Mutating a minibinder against a DUF4174 domain-containing protein from Paracoccaceae

Target sequence, possibly a single domain of the protein: MKFVTSILFTALCATHVVASDADTIFLDVTPSTDIGAYEWQNRVLVVFANSDRDPRLQDQLAMINEEVEALRERDVVVAIDTNPAMKSKLRTTFRPHGFMILLIGKDGHKALRKPFPWDIREISRTIDKMPMRQQEMRQDN

Starting minibinder, 66 residues: DAERKFRGAVKNFLMFMKGAVDIVKEALEAGESEEEALKAGEANLEENKPLIVKALETIIKYLAEQ

Co-folded model of the target and the binder:
């Protein structure tokens, strides 16, 4: 009985952990990744760091992973670029200086730019002020 | 990519139209006159006009390229 109960609990927890919520919102960033592909589809949270070991990046990722559903509800996808040497299109477009986050609306406007980690609740509040988000919330019933 | 952007622009355009219609319906259900309900819907469209026009521009650009 304990063995079966433990297996079922582990499978349920693994299902929640593996539910791909984090995976479904994180983009596979390549040198050619272009924010324009997401216009009218998604809001984009872009996170730049000079290294995957940057403490500010780690803090920002921890906050994102705690609030994945809030981001998903708002059609947010996350683009992480930790390698300046890649010289990605994201970097030539936005020209970050070390750690930086950007929030891009569905209409392509730059709604927020911060050189430090930013709380997902504050990001969500910024999104909820957007005219398109207000109409989306009206349609959701 | 271009087709996906087109479909997104159409979806958002229709969302703005439905939002204005829903405002008219809600006003009528609240007992407002047809004239007042229509004014409320028109005000909503006017408020969102820059985004509506931008969505239409995306749509027109795609259709012209087909």

The site on this DUF4174 protein has two parts. One centres on the loop residues Glu39, Trp40 and Gln41, together with helical Gly36 and Ala37 and, from another loop, Asp107. The other is a helical stretch presenting nonpolar Pro131 and Met132, followed by polar Gln135, Glu136, Arg138 and Gln139. All structures here are predictions, and every effect on binding is computed from them rather than measured.

The binder's first helix spans both parts, from Arg4 beside target Gln41 to Glu26, which forms a salt bridge with target Arg138. Its second helix brings Leu51, Lys54, Ala55 and Thr58 to the area around target Trp40 and Asp107. Each mutant is made from the best design so far, the incumbent, and compared with it. Mutations always refer to the binder.

1. The mutation under evaluation is p.Lys5Arg, and the mutant is predicted to bind about as tightly as the starting design. Lys5, early in helix 1, forms a salt bridge with target Glu39. Arginine keeps that bridge, lies against the glutamate and donates a hydrogen bond to the backbone of target Gly36. The extra contacts bring no clear benefit, perhaps because the charge pairing is already there. The starting design stays.

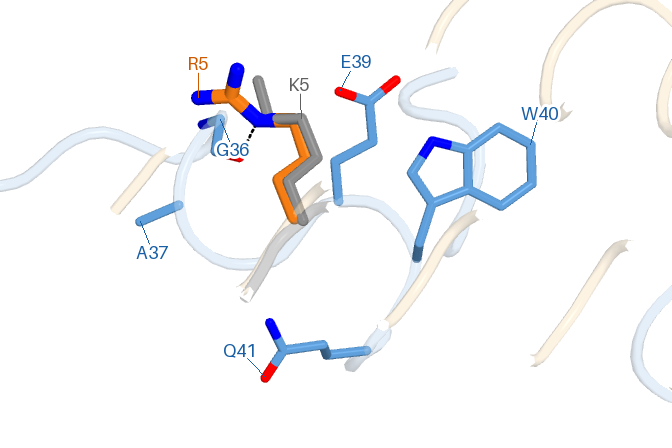
Close-up of p.Lys5Arg, with the old side chain in gray, the new one in orange and target residues, including Gly36 and Glu39, in blue. These views use one predicted model apiece and draw its polar contacts as dashes; the discussion ignores those that don't recur across predictions.

2. The predicted affinity conferred by p.Gly19Asn exceeds that of the incumbent. Lacking a side chain, Gly19 in helix 1 only grazes target Gln135, Arg138 and Gln139. Asparagine hydrogen-bonds to both the backbone and side chain of Gln135 and rests against Arg138. An amide, able to donate and accept, plausibly suits this polar patch. Elsewhere, binder Asn48 meets target Gln135, while binder Leu51 leaves target Pro131. Asn19 is carried forward.

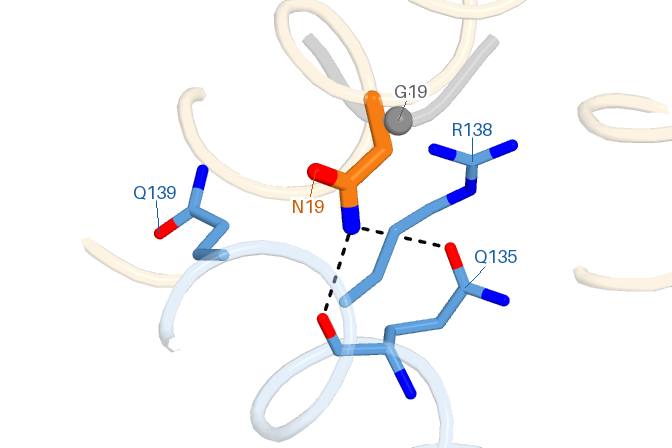
Close-up of p.Gly19Asn with target Gln135, Arg138 and Gln139.

3. What p.Ala55Ile produces is tighter predicted binding. Both residues sit against target Trp40 from helix 2, but isoleucine offers more nonpolar surface and probably covers the indole ring better. Binder Leu51 also reaches Trp40, and binder Met15 gains target Met132. In exchange, binder Asn12 stops packing against Trp40 and binder Asn48 loses target Gln135. Ile55 joins Asn19 in the incumbent.

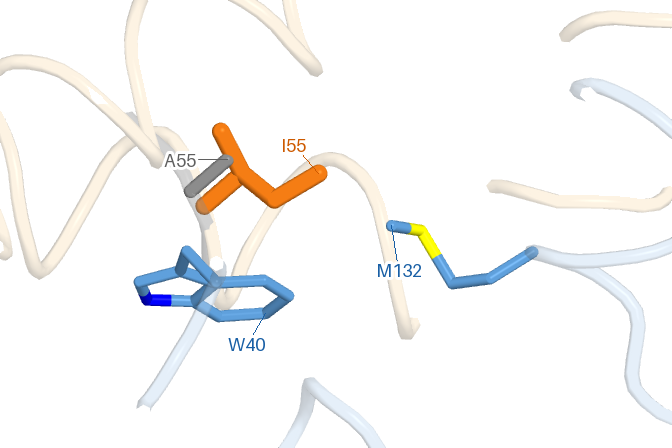
Close-up of p.Ala55Ile with target Trp40 and Met132.

4. Next is p.Asn19Gly. Predicted verdict: a large loss. The reversion removes this position's hydrogen bonds to target Gln135 and its packing against target Arg138. Binder Asp1 and Met15 also lose target Ala37 and Met132, respectively, and a hydrogen bond from binder Lys18 to target Gln139 does not compensate. The amide appears to matter with Ile55 present too, so Asn19 stays.

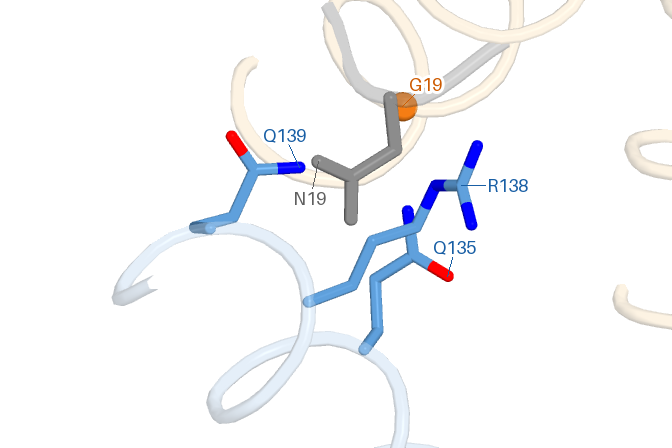
Close-up of p.Asn19Gly with target Gln135, Arg138 and Gln139.

5. Computed affinity following p.Lys18Arg turns out essentially unchanged. In the incumbent, this helix 1 lysine only brushes target Gln139, and arginine does the same. Exchanging one long cation for another at the edge of the interface seems to offer the target nothing new. Lys18 is retained.

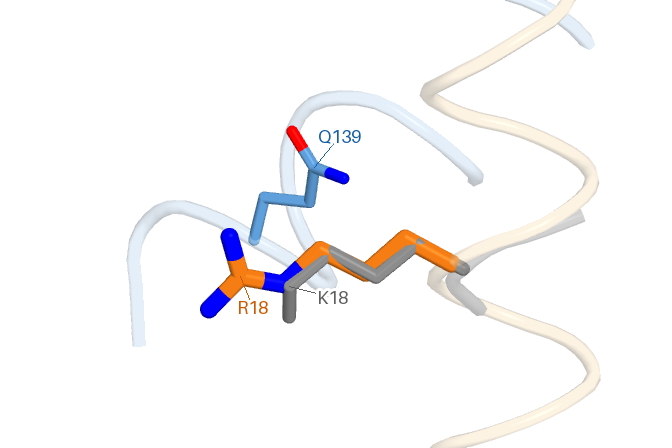
Close-up of p.Lys18Arg with target Gln139.

6. The pair under evaluation is p.Phe16Ala/p.Leu51Ala, and the mutant is predicted to be a far looser binder than the incumbent. Phe16 in helix 1 lies against target Met132 and Gln135, while Leu51 in helix 2 contacts target Trp40, Asp107 and Met132. The double alanine mutant cannot be placed reliably on the target. Lost hydrophobic cover around Met132 is a likely cause, though neither mutation can be blamed individually. Both are discarded.

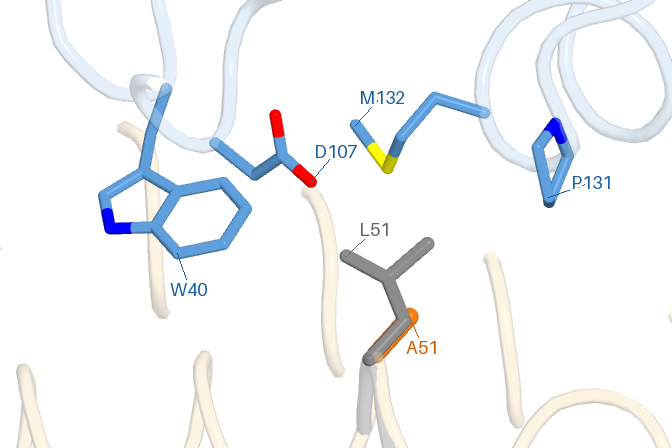
Close-up of p.Leu51Ala, laid onto the earlier design's pose, with target Trp40, Asp107, Pro131 and Met132.

7. The modelled affinity conferred by p.Lys5Leu roughly equals the incumbent's. In this background Lys5 rests against target Gly36 and has no salt bridge to lose, which may explain why its charge is dispensable. Leucine leans on target Glu39 instead. Binder Asp1, Met15 and Leu51 lose target Ala37, Met132 and Trp40, respectively, at no evident net cost. The mutation is not kept.

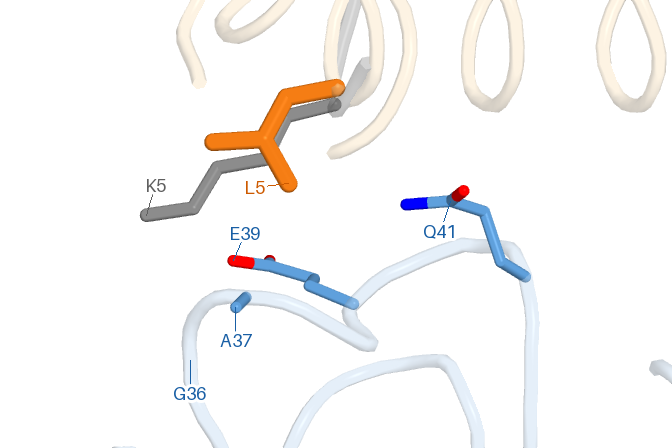
Close-up of p.Lys5Leu with target Gly36, Ala37, Glu39 and Gln41.

8. What p.Arg4Lys/p.Lys5Arg produces is tighter binding in the prediction. Arg4 lies against target Gln41 and makes a backbone hydrogen bond to it, whereas Lys4 hardly reaches it. Position 5 trades its contact with target Gly36 for packing against Ala37 and a salt bridge with Glu39, and binder Met15 loses target Met132. The bridge is a tempting explanation, but p.Lys5Arg alone is neutral in the starting design and p.Arg4Lys is untested alone. Credit goes to the pair, and both enter the incumbent.

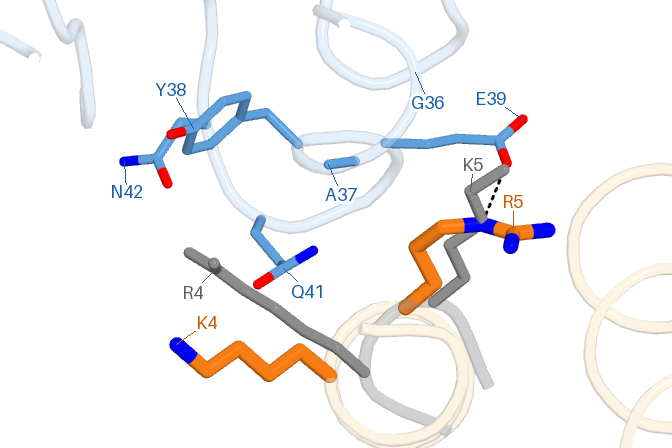
Close-up of p.Arg4Lys/p.Lys5Arg with target residues Gly36 through Asn42.

9. Next is p.Asn44Met. Predicted verdict: neutral. Asn44 in helix 2 scarcely meets target Gln135, and the longer methionine settles against it. Meanwhile, binder Arg5, Phe16 and Leu51 lose target Ala37, Met132 and Pro131, respectively. The new peripheral contact may simply be offset by those losses. Asn44 stays.

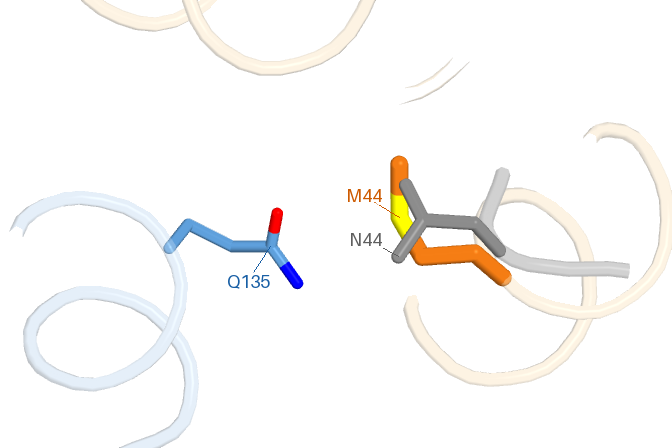
Close-up of p.Asn44Met with target Gln135.

10. Predicted affinity following p.Lys18Arg, now in the Lys4 and Arg5 background, turns out about the same. Either side chain makes only glancing contact with target Gln139, and binder Arg5 slips off target Ala37. The guanidinium group again finds no steady partner, and the incumbent stands.

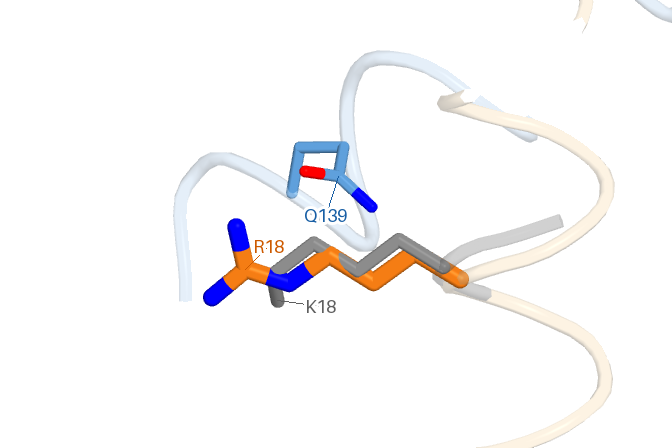
Close-up of p.Lys18Arg beside target Gln139.

11. The mutation under evaluation is p.Leu51Lys, and the mutant is expected to bind far more loosely than the incumbent. Leu51 nestles against target Asp107, Pro131 and Met132. With lysine there is no trustworthy bound arrangement from which to read contacts. Although a nearby aspartate might look inviting for a cation, the proline and methionine are nonpolar, and burying a charge beside them is probably costly. Leu51 stays.

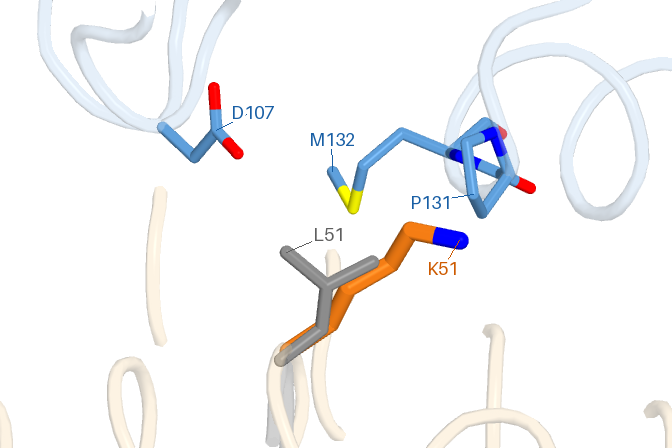
Close-up of p.Leu51Lys, laid onto the earlier design's pose, with target Asp107, Pro131 and Met132.

12. The computed affinity conferred by p.Met15Lys trails the incumbent's by a wide margin. Met15 in helix 1 lies across target Gln135, Glu136 and Gln139. Lysine keeps the latter two and adds a backbone hydrogen bond to Gln139, but loses Gln135 and forms no salt bridge with Glu136. Binder Phe16 also comes off target Met132. These polar target residues seem to prefer an uncharged partner along their carbon stems. Met15 is retained.

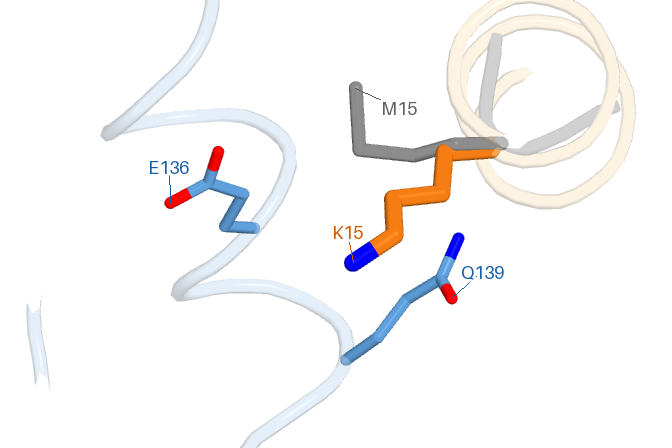
Close-up of p.Met15Lys, with the old binder laid onto the new pose, beside target Glu136 and Gln139.

13. What p.Gly8Ala produces is essentially unaltered predicted binding. Gly8 in helix 1 skims target Trp40 and Gln41, and the added methyl group fits against both. Alanine also generally favors a helix more than glycine does, yet neither feature yields a clear advantage here. The incumbent keeps Gly8.

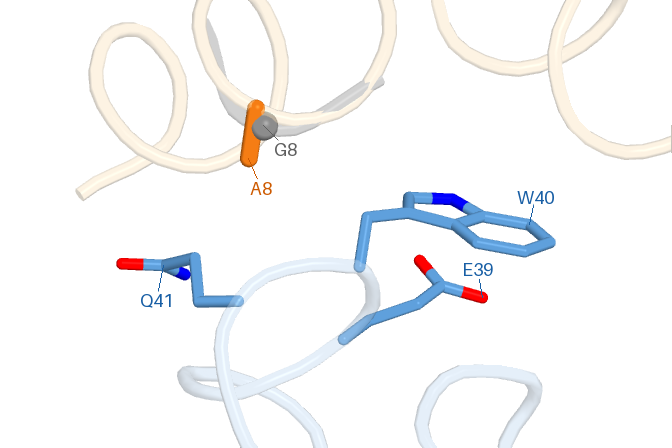
Close-up of p.Gly8Ala with target Glu39, Trp40 and Gln41.

14. Next is p.Ile55Ala. Predicted verdict: a loss. Alanine still touches target Trp40, so the difference probably lies in how much of the ring is covered, consistent with mutant 3. Binder Asn12 and Asn48 regain packing against target Trp40 and Gln135, respectively, while binder Phe16 and Leu51 lose target Met132 and Pro131. Ile55 stays.

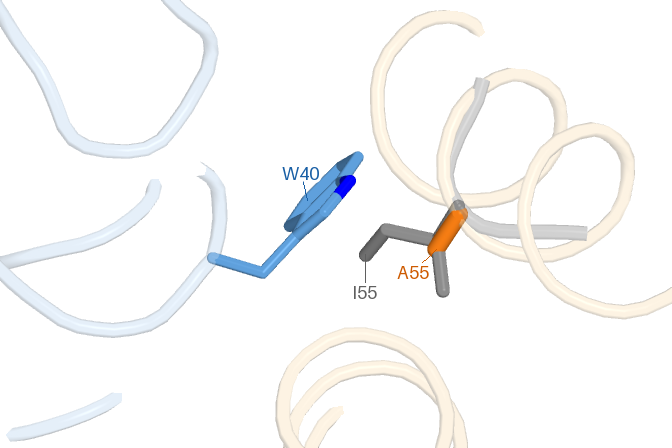
Close-up of p.Ile55Ala with target Trp40.

15. Modelled affinity following p.Phe16Met/p.Leu51Ala turns out much lower. Met16 keeps the phenylalanine's contact with target Gln135 but misses Met132. Ala51 gives up target Asp107, Pro131 and Met132 and merely grazes Trp40. New contacts from binder Asn19 to target Gln139 and binder Asn48 to target Gln135 do not rescue it. As in mutant 6, uncovering Met132 is a plausible cause, with the two mutations' shares unresolved. Neither is kept.

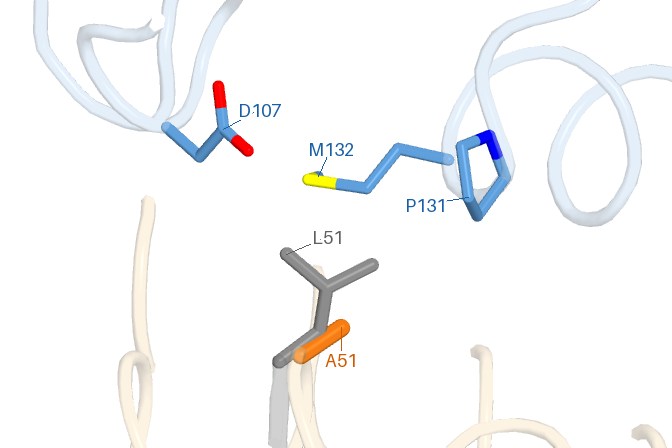
Close-up of p.Leu51Ala with target Asp107, Pro131 and Met132.

16. The mutation under evaluation is p.Ala9Tyr, and the result is a far looser predicted binder than the incumbent. Both residues contact target Trp40 from helix 1. With tyrosine, however, binder Arg5 loses target Ala37 and its salt bridge with Glu39, shifting to Gln41, while binder Met15 picks up target Met132. The bulky ring may crowd Trp40 and displace this end of the helix. Ala9 stays.

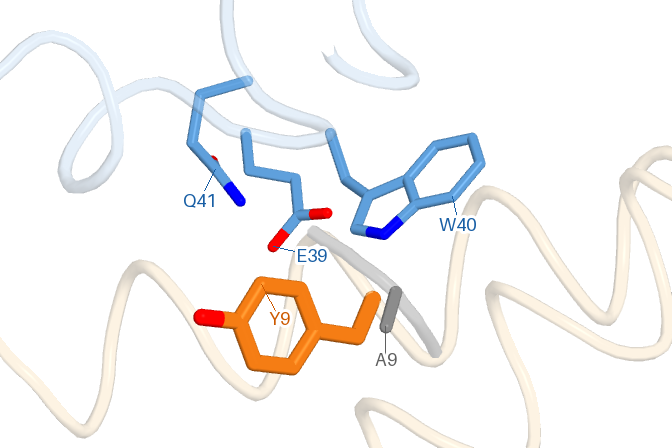
Close-up of p.Ala9Tyr with target Glu39, Trp40 and Gln41.

17. The predicted affinity conferred by p.Gly8Ala/p.Asn12Ile about equals the incumbent's. Ala8 again fits against target Trp40 and Gln41. In helix 1, Ile12 keeps the asparagine's contact with target Met132 and replaces its hydrogen bond to the Trp40 backbone with packing against that residue. Binder Phe16 and Leu51 lose target Met132 and Pro131, respectively. Since Ala8 alone is neutral, position 12 seems to make an even trade. The incumbent stands.

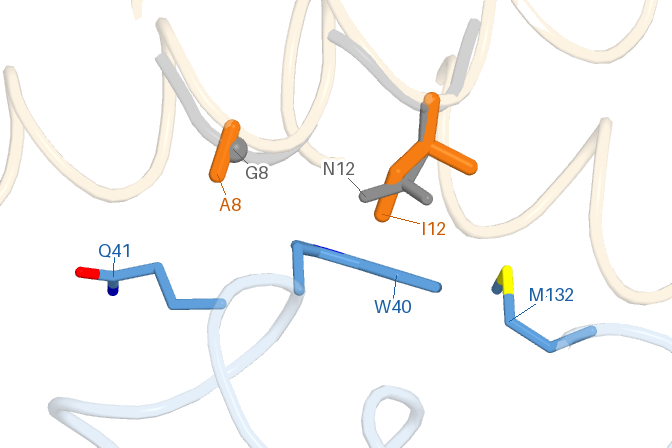
Close-up of p.Gly8Ala/p.Asn12Ile with target Trp40, Gln41 and Met132.

18. What p.Asn19Gln/p.Ile23Met produces is much weaker predicted binding. In the incumbent, Asn19 hydrogen-bonds to target Gln139 as well as the backbone and side chain of Gln135. Glutamine packs against target Gln135 and Arg138, but of those bonds keeps only the one to the Gln135 side chain. A turn along helix 1, Met23 fails to hold the isoleucine's contact with Arg138. An overlong amide, a more flexible neighbor or both could be responsible. Both mutations are dropped.

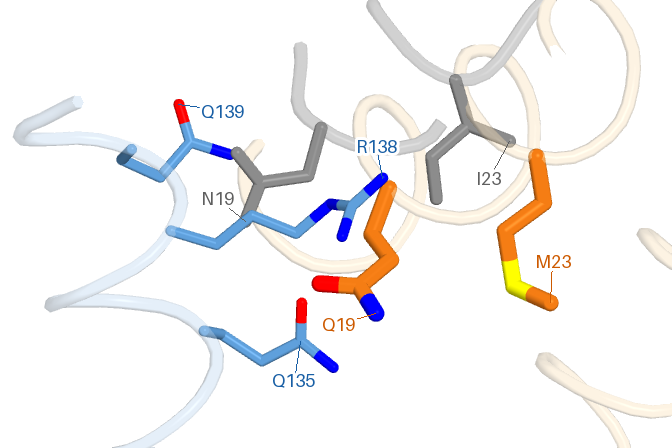
Close-up of p.Asn19Gln/p.Ile23Met with target Gln135, Arg138 and Gln139.

The best design overall is mutant 8, which carries p.Arg4Lys/p.Lys5Arg/p.Gly19Asn/p.Ala55Ile. It is predicted to bind far better than the starting design, and its interface is modelled with confidence.

Final sequence: DAEKRFRGAVKNFLMFMKNAVDIVKEALEAGESEEEALKAGEANLEENKPLIVKILETIIKYLAEQ

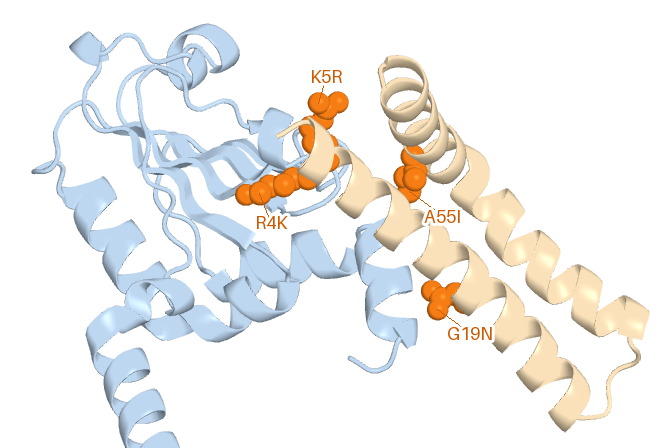
The whole final complex, with the target in pale blue, the binder in pale orange and the side chains that differ from the start as orange spheres.

So what does this target want? The predictions favor a nonpolar centre, with binder Phe16 and Leu51 covering target Met132, and binder Met15 lying along the same target helix. Around target Trp40, the preferred size depends on position: isoleucine beats alanine at binder position 55, whereas alanine beats tyrosine at position 9. Binder Lys54 and Thr58 also contact Trp40, but their contributions are untested.

At the polar ends, the predictions favor a short amide at binder position 19, where it can hydrogen-bond to target Gln135 and Gln139. Binder Ile23 and Glu26 engage target Arg138 nearby, though neither is tested alone. Binder Lys4 and Arg5 are favored as a pair, with the arginine bridging to target Glu39.

The changes tried at binder positions 8, 12, 18 and 44 make little predicted difference, even when they add contacts. The predictions argue against lysine at 15 or 51, tyrosine at 9, glycine at 19, trimming 16 and 51 together, and combining glutamine at 19 with methionine at 23.